The binder covers two neighbouring features of its target, a PilZ domain-containing protein from Pseudomonadaceae: a set of strands bearing hydrophobic side chains flanked by charged ones, and a loop near the end of the target sequence. All structures and outcomes here are computed predictions, and none comes from a laboratory measurement.

Target sequence: MVGKSVQATMLVPRSNGRGLIFSEVRVVRAFDYPIAGRSFRFAIHPPVAPLGRVAYVISEFKTGRQCGLLHMKAKRRLISAAERHLAEVVRVQGETELVRLIEQTQAEGTLNDY

Starting minibinder, 80 residues: DEYDLLKPAMEKFFNKNPKIGKPVKFVVEFEGKTYTVEAKIIKNSTGKLIFKAKLTVDGEEKVYAIRARHSFEELKALLN

Co-folded model of the target and the binder:
Amino acid sequence: MVGKSVQATMLVPRSNGRGLIFSEVRVVRAFDYPIAGRSFRFAIHPPVAPLGRVAYVISEFKTGRQCGLLHMKAKRRLISAAERHLAEVVRVQGETELVRLIEQTQAEGTLNDY
Amino acid sequence: DEYDLLKPAMEKFFNKNPKIGKPVKFVVEFEGKTYTVEAKIIKNSTGKLIFKAKLTVDGEEKVYAIRARHSFEELKALLN
């Protein structure tokens, strides 16, 4: 699926939710990103609550796990910015380890389906 | 604390003998405000139950969810 705002909403964890409470956020963009030959979906959405100068959050779609923050207000280049962030995370963390962490989080429980 | 709002909402929800997948509407008072609540239990793709609630106050809607690990009983235990 090419990065369009097709899904209307998703559930993401709350910081004070003890791992149990989740909030619904509006999905501004969604895209699929390959890591180690596997395809994962990510979403770009506003923060649950105001978070300094953060304009958008990048979350792994199935779990709502935060993977990055974006400070840009313009929506035109959000997917490209998120992809650059993920590429940097892959470079620093390594593909195998990043897939392991994503899959471990998904095994603990998914919230969102696509 | 959203947890302090969601516990009485869950309690009222369960007192209405809900069925999985069927929404229930009710009202909760919390910190001097009246919330209209529409809530249901859904099953996610891994078989876990999620209590999902839409709360409306002062024309603003917010949706929250609480995840049980495996069962209806675990979800109810969060009331304690």

The binder's fourth strand pairs with the target, its Val63, Ala65 and Arg67 making backbone hydrogen bonds to target Glu24, Phe22 and Leu20, respectively. In the binder's first helix, Glu2 forms a salt bridge with target Arg14, while Tyr3 and Leu6 rest against target Ile21. Binder Asn44, Ser45 and Ile50 meet the target loop running from Gly109 to Asp113. This design is the current lead at the outset.

Trial 1 changes methionine 10 to tyrosine in the binder's first helix, and predicted binding is essentially unchanged. Neither side chain keeps a contact with the target, so the ring seems to have nothing to engage. Binder Arg67 picks up packing against target Leu111, but the edit is not kept.

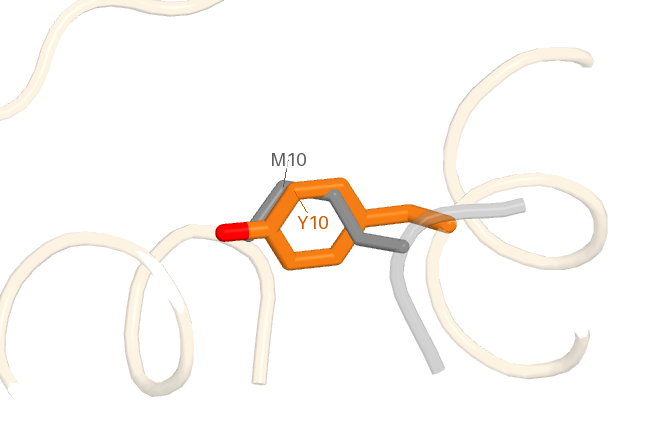
Methionine 10 to tyrosine, with the old side chain in gray and the new in orange; target residues, blue in close-ups, are too distant to appear here. Dashes in these pictures mark polar contacts in a single prediction; some don't hold up in repeat predictions, and the text doesn't count them.

Trial 2 changes threonine 46 to aspartate in a binder loop. The variant outperforms the current lead in silico. Threonine only grazes target Thr110, whereas aspartate hydrogen bonds to both its backbone and its side chain. A carboxylate is a good acceptor for amide and hydroxyl groups, which probably explains the gain. Asp46 is carried forward.

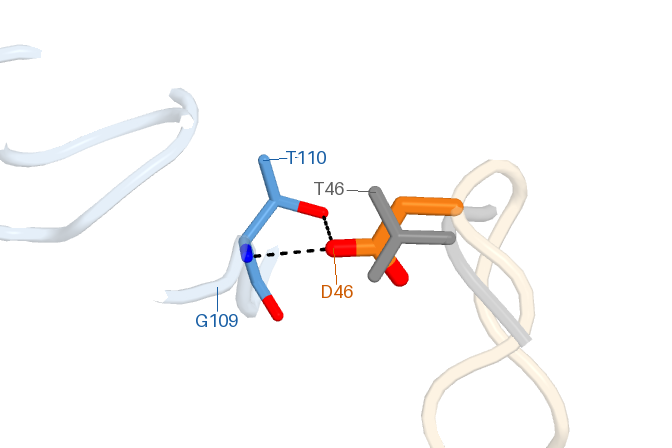
Threonine 46 to aspartate, beside target Gly109 and Thr110.

Trial 3, arginine 67 to phenylalanine in the binder's fourth strand, is predicted to impair binding. In the current lead, arginine lies against target Phe22, Gly109 and Leu111 and hydrogen bonds to the Gly109 backbone. Phenylalanine retains the packing and makes a backbone bond to target Leu20, but its ring cannot donate the bond to the loop. Packing alone appears insufficient, and Arg67 stays.

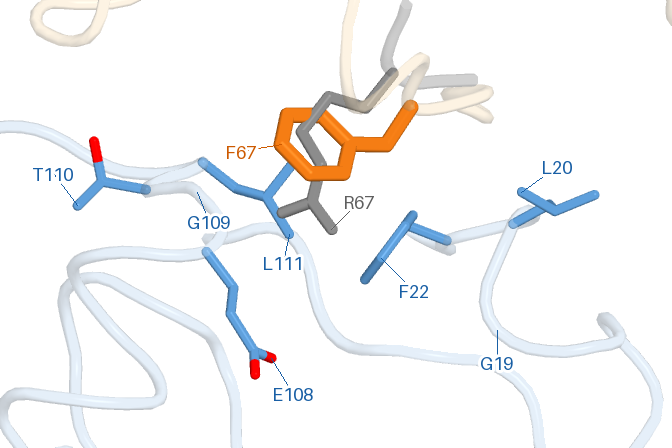
Arginine 67 to phenylalanine, among target Leu20, Phe22, Gly109 and Leu111.

Trial 4 combines glutamate 2 to leucine, aspartate 46 to serine and alanine 65 to isoleucine. It underperforms by a wide margin in silico and is discarded. No reliable pose emerges, so only the old contacts offer clues. The edits remove the charge that pairs with target Arg14 and the carboxylate that holds target Thr110, and they put a branched side chain where alanine fits against target Leu11. Any of these could contribute.

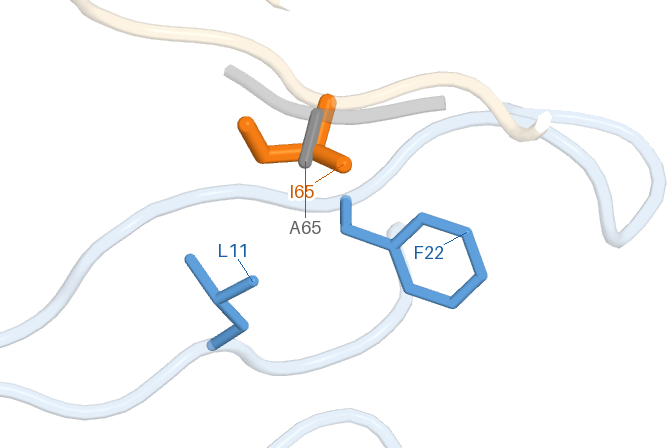
Alanine 65 to isoleucine, with target Leu11 and Phe22.

Trial 5 changes arginine 67 to isoleucine, which underperforms the current lead in silico. Isoleucine makes a backbone bond to target Leu20 but loses the packing on target Phe22, Gly109 and Leu111, along with the bond to the loop. A short, branched, nonpolar side chain probably cannot span the target's strand and loop. The edit is dropped.

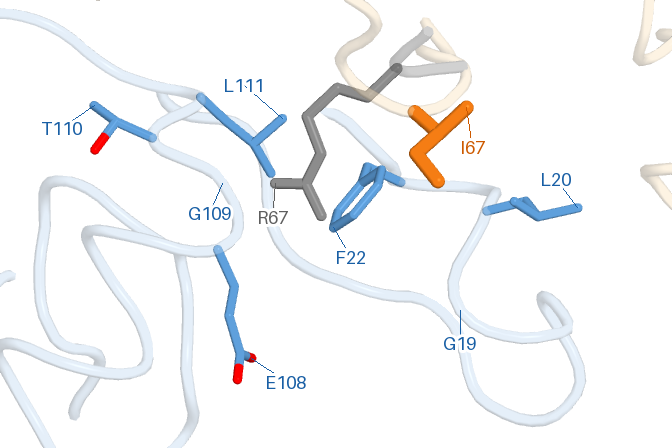
Arginine 67 to isoleucine, near target Leu20, Phe22, Gly109 and Leu111.

Trial 6 changes aspartate 46 to glycine, lysine 48 to glycine and alanine 65 to lysine. Together they are predicted to impair binding severely, and none is kept. The binder cannot be placed with confidence. It gives up the side chain that bonds to target Thr110, as well as a third-strand lysine that only brushes target Glu108 and Gly109. The glycines may loosen the binder's backbone, and a long, charged residue at position 65 may fit poorly against target Leu11.

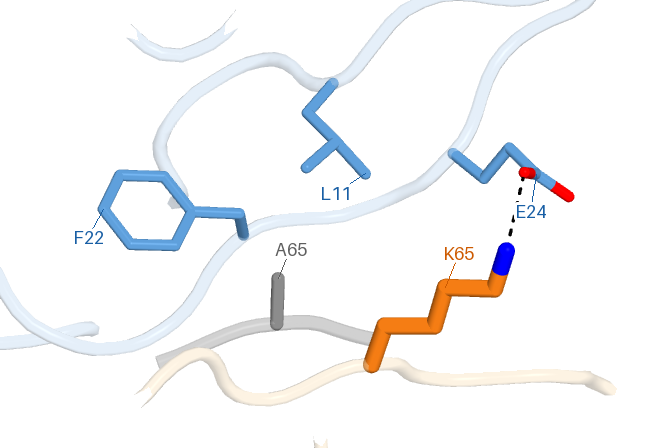
Alanine 65 to lysine, with target Leu11, Phe22 and Glu24.

Trial 7 brings together isoleucine 20 to leucine, lysine 40 to glutamate and aspartate 46 to asparagine. The result is level with the current lead in silico and does not replace it. Binder positions 20, in a loop, and 40, in the second strand, have no lasting target contact. Asn46 keeps a hydrogen bond to target Thr110 but loses the one to its backbone, while binder Lys48 gains a bond to the backbone of target Glu108. A negative charge at position 46 may therefore be dispensable when other bonds compensate.

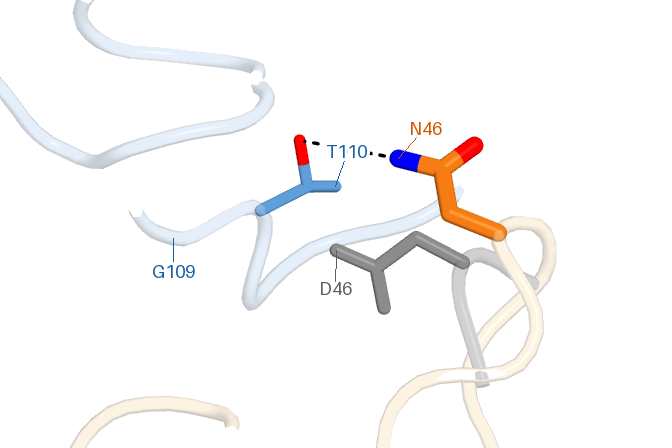
Aspartate 46 to asparagine, beside target Gly109 and Thr110.

Trial 8 changes serine 45 to arginine, tyrosine 64 to tryptophan and alanine 65 to phenylalanine. This design greatly underperforms in silico and is set aside, with no dependable model of the complex. In the current lead, Ser45 hydrogen bonds to target Asp113, Tyr64 leans on target Arg14 and Ala65 touches target Leu11. Every replacement is larger, so crowding is plausible, though it cannot be traced to one site.

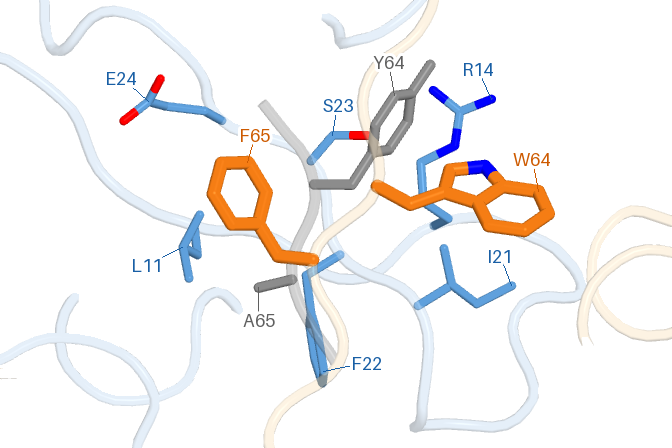
Alanine 65 to phenylalanine and tyrosine 64 to tryptophan, with target Leu11, Arg14, Ile21 and Phe22.

Trial 9 combines glutamate 2 to aspartate, isoleucine 50 to leucine and arginine 67 to glutamine. The set is predicted to impair binding and is not adopted. Binder Asp2 preserves the salt bridge to target Arg14, and Leu50, in the binder's third strand, still meets target Leu111. Glutamine contacts target Phe22 and bonds to the backbones of target Leu20 and Thr110, but no longer packs against Gly109 or Leu111. That lost packing may be the cost, even though binder Lys48 now touches target Gly109.

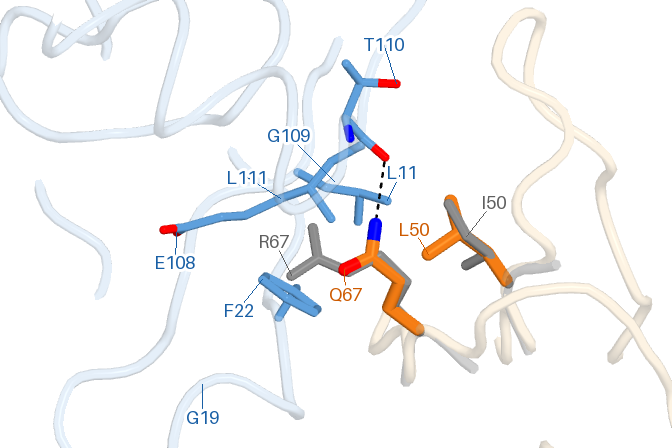
Arginine 67 to glutamine and isoleucine 50 to leucine, with target Phe22, Gly109, Thr110 and Leu111.

Trial 10 changes aspartate 46 to asparagine, isoleucine 50 to tryptophan and valine 63 to isoleucine. In silico it underperforms, so the current lead stands. Binder Ile63 meets target Glu24 just as valine does. Tryptophan extends its contacts from target Leu111 to Phe22 and Thr110, but binder Arg67 loses target Phe22 and binder Asn46 only skims the loop. Since asparagine is tolerated in trial 7, the bulky ring may be displacing useful neighbours.

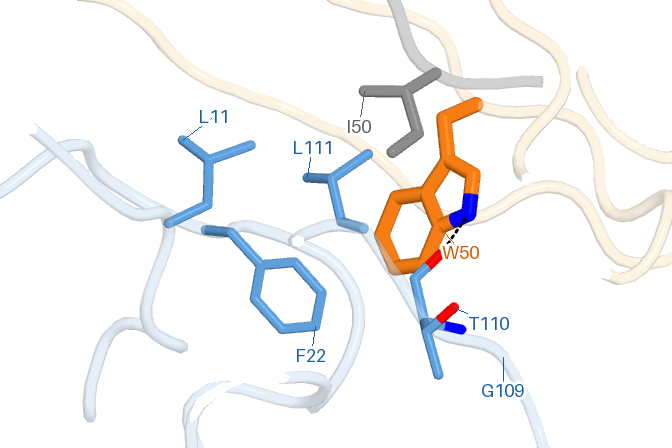
Isoleucine 50 to tryptophan, near target Phe22, Thr110 and Leu111.

Trial 11 makes the edits tyrosine 64 to leucine, arginine 67 to tyrosine and arginine 69 to glycine. They are predicted to impair binding and are not retained. Binder Leu64 still lies against target Arg14, though binder Glu2 stops packing there. Binder Tyr67 touches target Phe22 and makes a backbone bond to target Leu20, but lacks arginine's hold on the loop. Glycine removes a glancing contact with target Leu20 and may destabilize the binder's second helix. These effects cannot be separated.

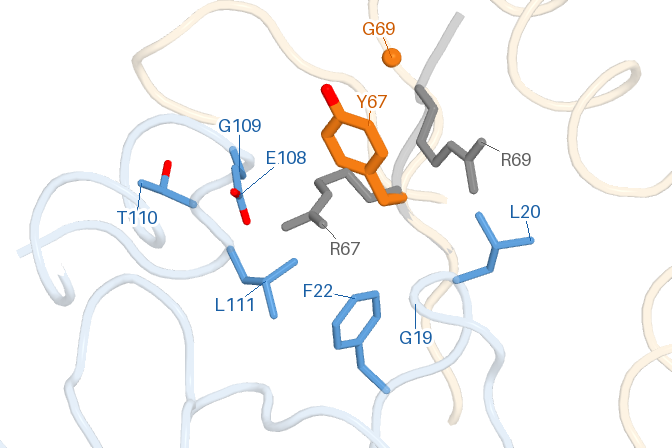
Arginine 67 to tyrosine and arginine 69 to glycine, with target Leu20, Phe22, Gly109 and Leu111.

Trial 12 changes glutamate 2 to isoleucine, lysine 52 to histidine and alanine 65 to leucine. The prediction is sharply impaired binding, without a trustworthy pose, and the edits are dropped. They remove the salt-bridge partners of both target Arg14 and Glu24 and again enlarge the residue facing target Leu11. Every design with a larger residue at binder position 65 has fared this way, which suggests limited room, although other edits always accompany it.

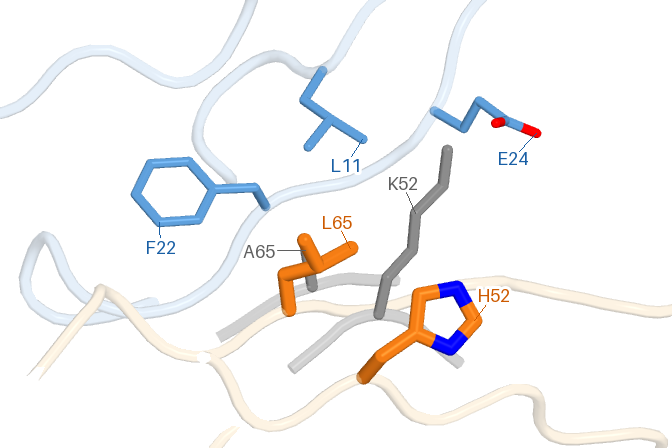
Alanine 65 to leucine and lysine 52 to histidine, with target Leu11, Phe22 and Glu24.

Trial 13 combines asparagine 44 to threonine, phenylalanine 51 to valine and arginine 67 to tyrosine. It heavily underperforms in silico and is rejected. The binder's placement is too uncertain to read new contacts. Asn44, in its second strand, hydrogen bonds to target Thr110 and Leu111 in the current lead, so editing it together with Arg67 may weaken the hold on that loop. Binder Phe51 has no stable target contact, but shrinking this third-strand residue could disturb the binder's fold.

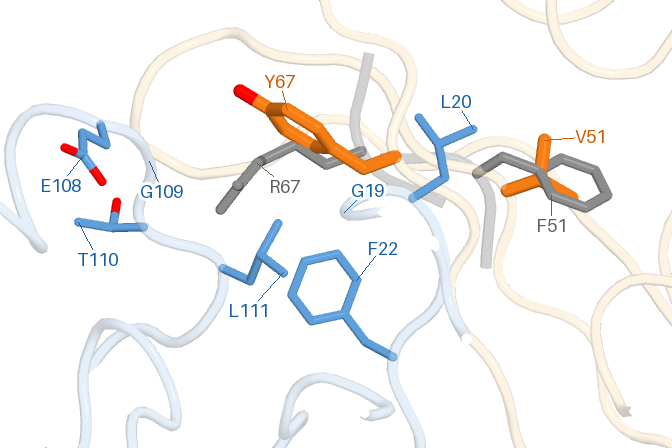
Arginine 67 to tyrosine and phenylalanine 51 to valine, with target Phe22, Gly109, Thr110 and Leu111.

Trial 14 combines glycine 21 to asparagine, asparagine 44 to leucine and tyrosine 64 to leucine. It is predicted to improve binding. Binder Leu44 trades hydrogen bonds for packing along target Thr110, Leu111, Asn112 and Asp113, and binder Leu64 adds target Ile21 to its contact with Arg14. Position 21, in a binder loop, stays off the interface. The new packing plausibly outweighs that lost between binder Glu2 and target Arg14 and between binder Ile50 and target Leu111, though no single edit can be credited. All three enter the current lead.

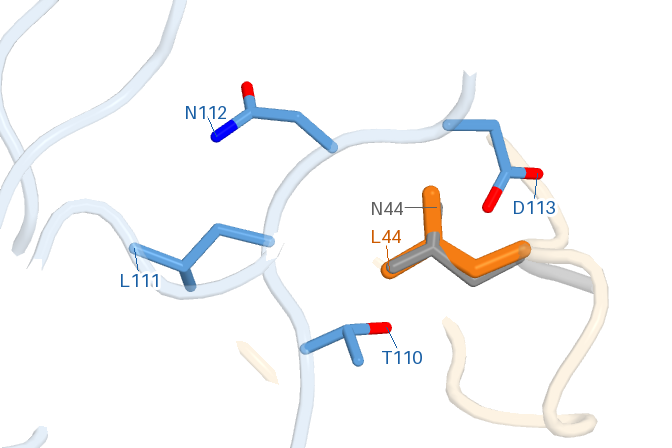
Asparagine 44 to leucine, alongside target Thr110, Leu111, Asn112 and Asp113.

Trial 15, lysine 25 to serine in the binder's first strand, leaves predicted binding about the same. Neither residue engages the target consistently, which fits the lack of effect. Lys25 remains.

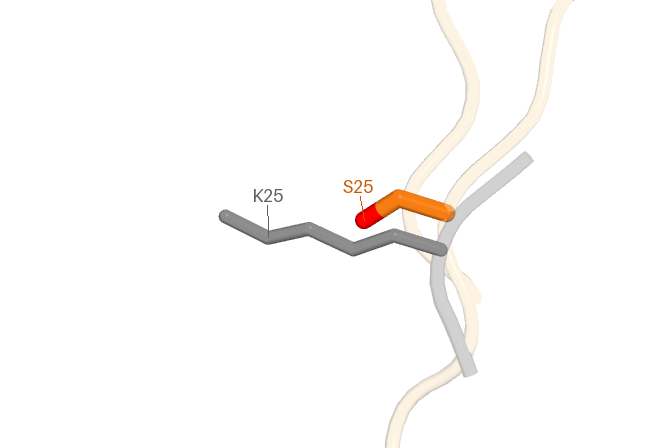
Lysine 25 to serine, with no target residue near enough to be drawn.

Trial 16 changes arginine 67 to tyrosine, histidine 70 to lysine and serine 71 to phenylalanine. The combination outperforms the current lead in silico and replaces it. Tyrosine gives up target Gly109 but packs against target Phe22 and Leu111 and hydrogen bonds to the Thr110 backbone, linking strand and loop as it does not in trial 11. Binder Ala65 gains packing on target Phe22, while binder Val63 loses its backbone bond to target Glu24. Positions 70 and 71, in the binder's second helix, make no persistent target contact before or after. They or the edits inherited from trial 14 may help position the tyrosine, but the contacts do not show how.

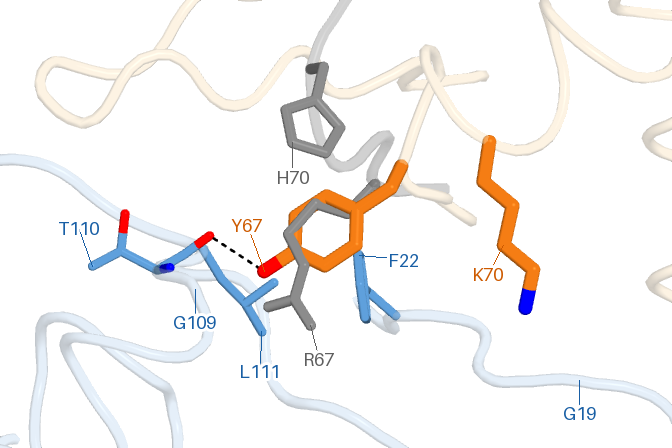
Arginine 67 to tyrosine and histidine 70 to lysine, with target Phe22, Gly109, Thr110 and Leu111.

The best design overall is that of trial 16, which far outperforms the starting design in silico and has a confidently predicted interface. It differs from the start by Asn21, Leu44, Asp46, Leu64, Tyr67, Lys70 and Phe71.

Final sequence: DEYDLLKPAMEKFFNKNPKINKPVKFVVEFEGKTYTVEAKIIKLSDGKLIFKAKLTVDGEEKVLAIYARKFFEELKALLN

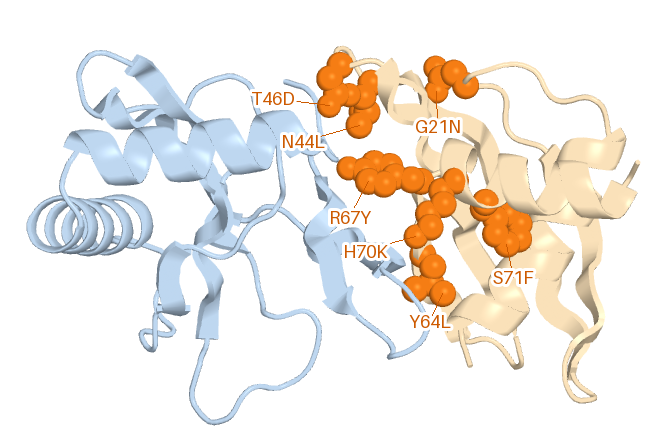
The final complex, with the target in pale blue, the binder in pale orange and the side chains that differ from the start as orange spheres.

The predictions favor a binder that pairs a strand with the target at Phe22 while also holding the target's Gly109 to Asp113 loop. On that binder strand, they favor a small alanine at position 65 and accommodate leucine at 64, which joins binder Tyr3 and Leu6 over target Ile21. Binder position 67 does best when it packs against both target Phe22 and Leu111 and hydrogen bonds to the loop backbone, as arginine does and tyrosine can in a suitable setting.

Along the target loop, the favored binder has hydrophobic Leu44, Ser45 bonding to target Asp113, and a hydrogen bond acceptor at position 46 for target Thr110. Aspartate there is the only improvement isolated by a single edit. Salt bridges complete the modelled interface, joining binder Glu2 to target Arg14, binder Asp1 and Asp4 to target Arg18, and binder Lys52 to target Glu24.

The clearest thing to avoid is a purely nonpolar side chain at binder position 67. On the less direct evidence of combined edits, the predictions also disfavor enlarging Ala65, placing tryptophan at position 50, introducing glycines beside the interface and stripping away the salt bridges.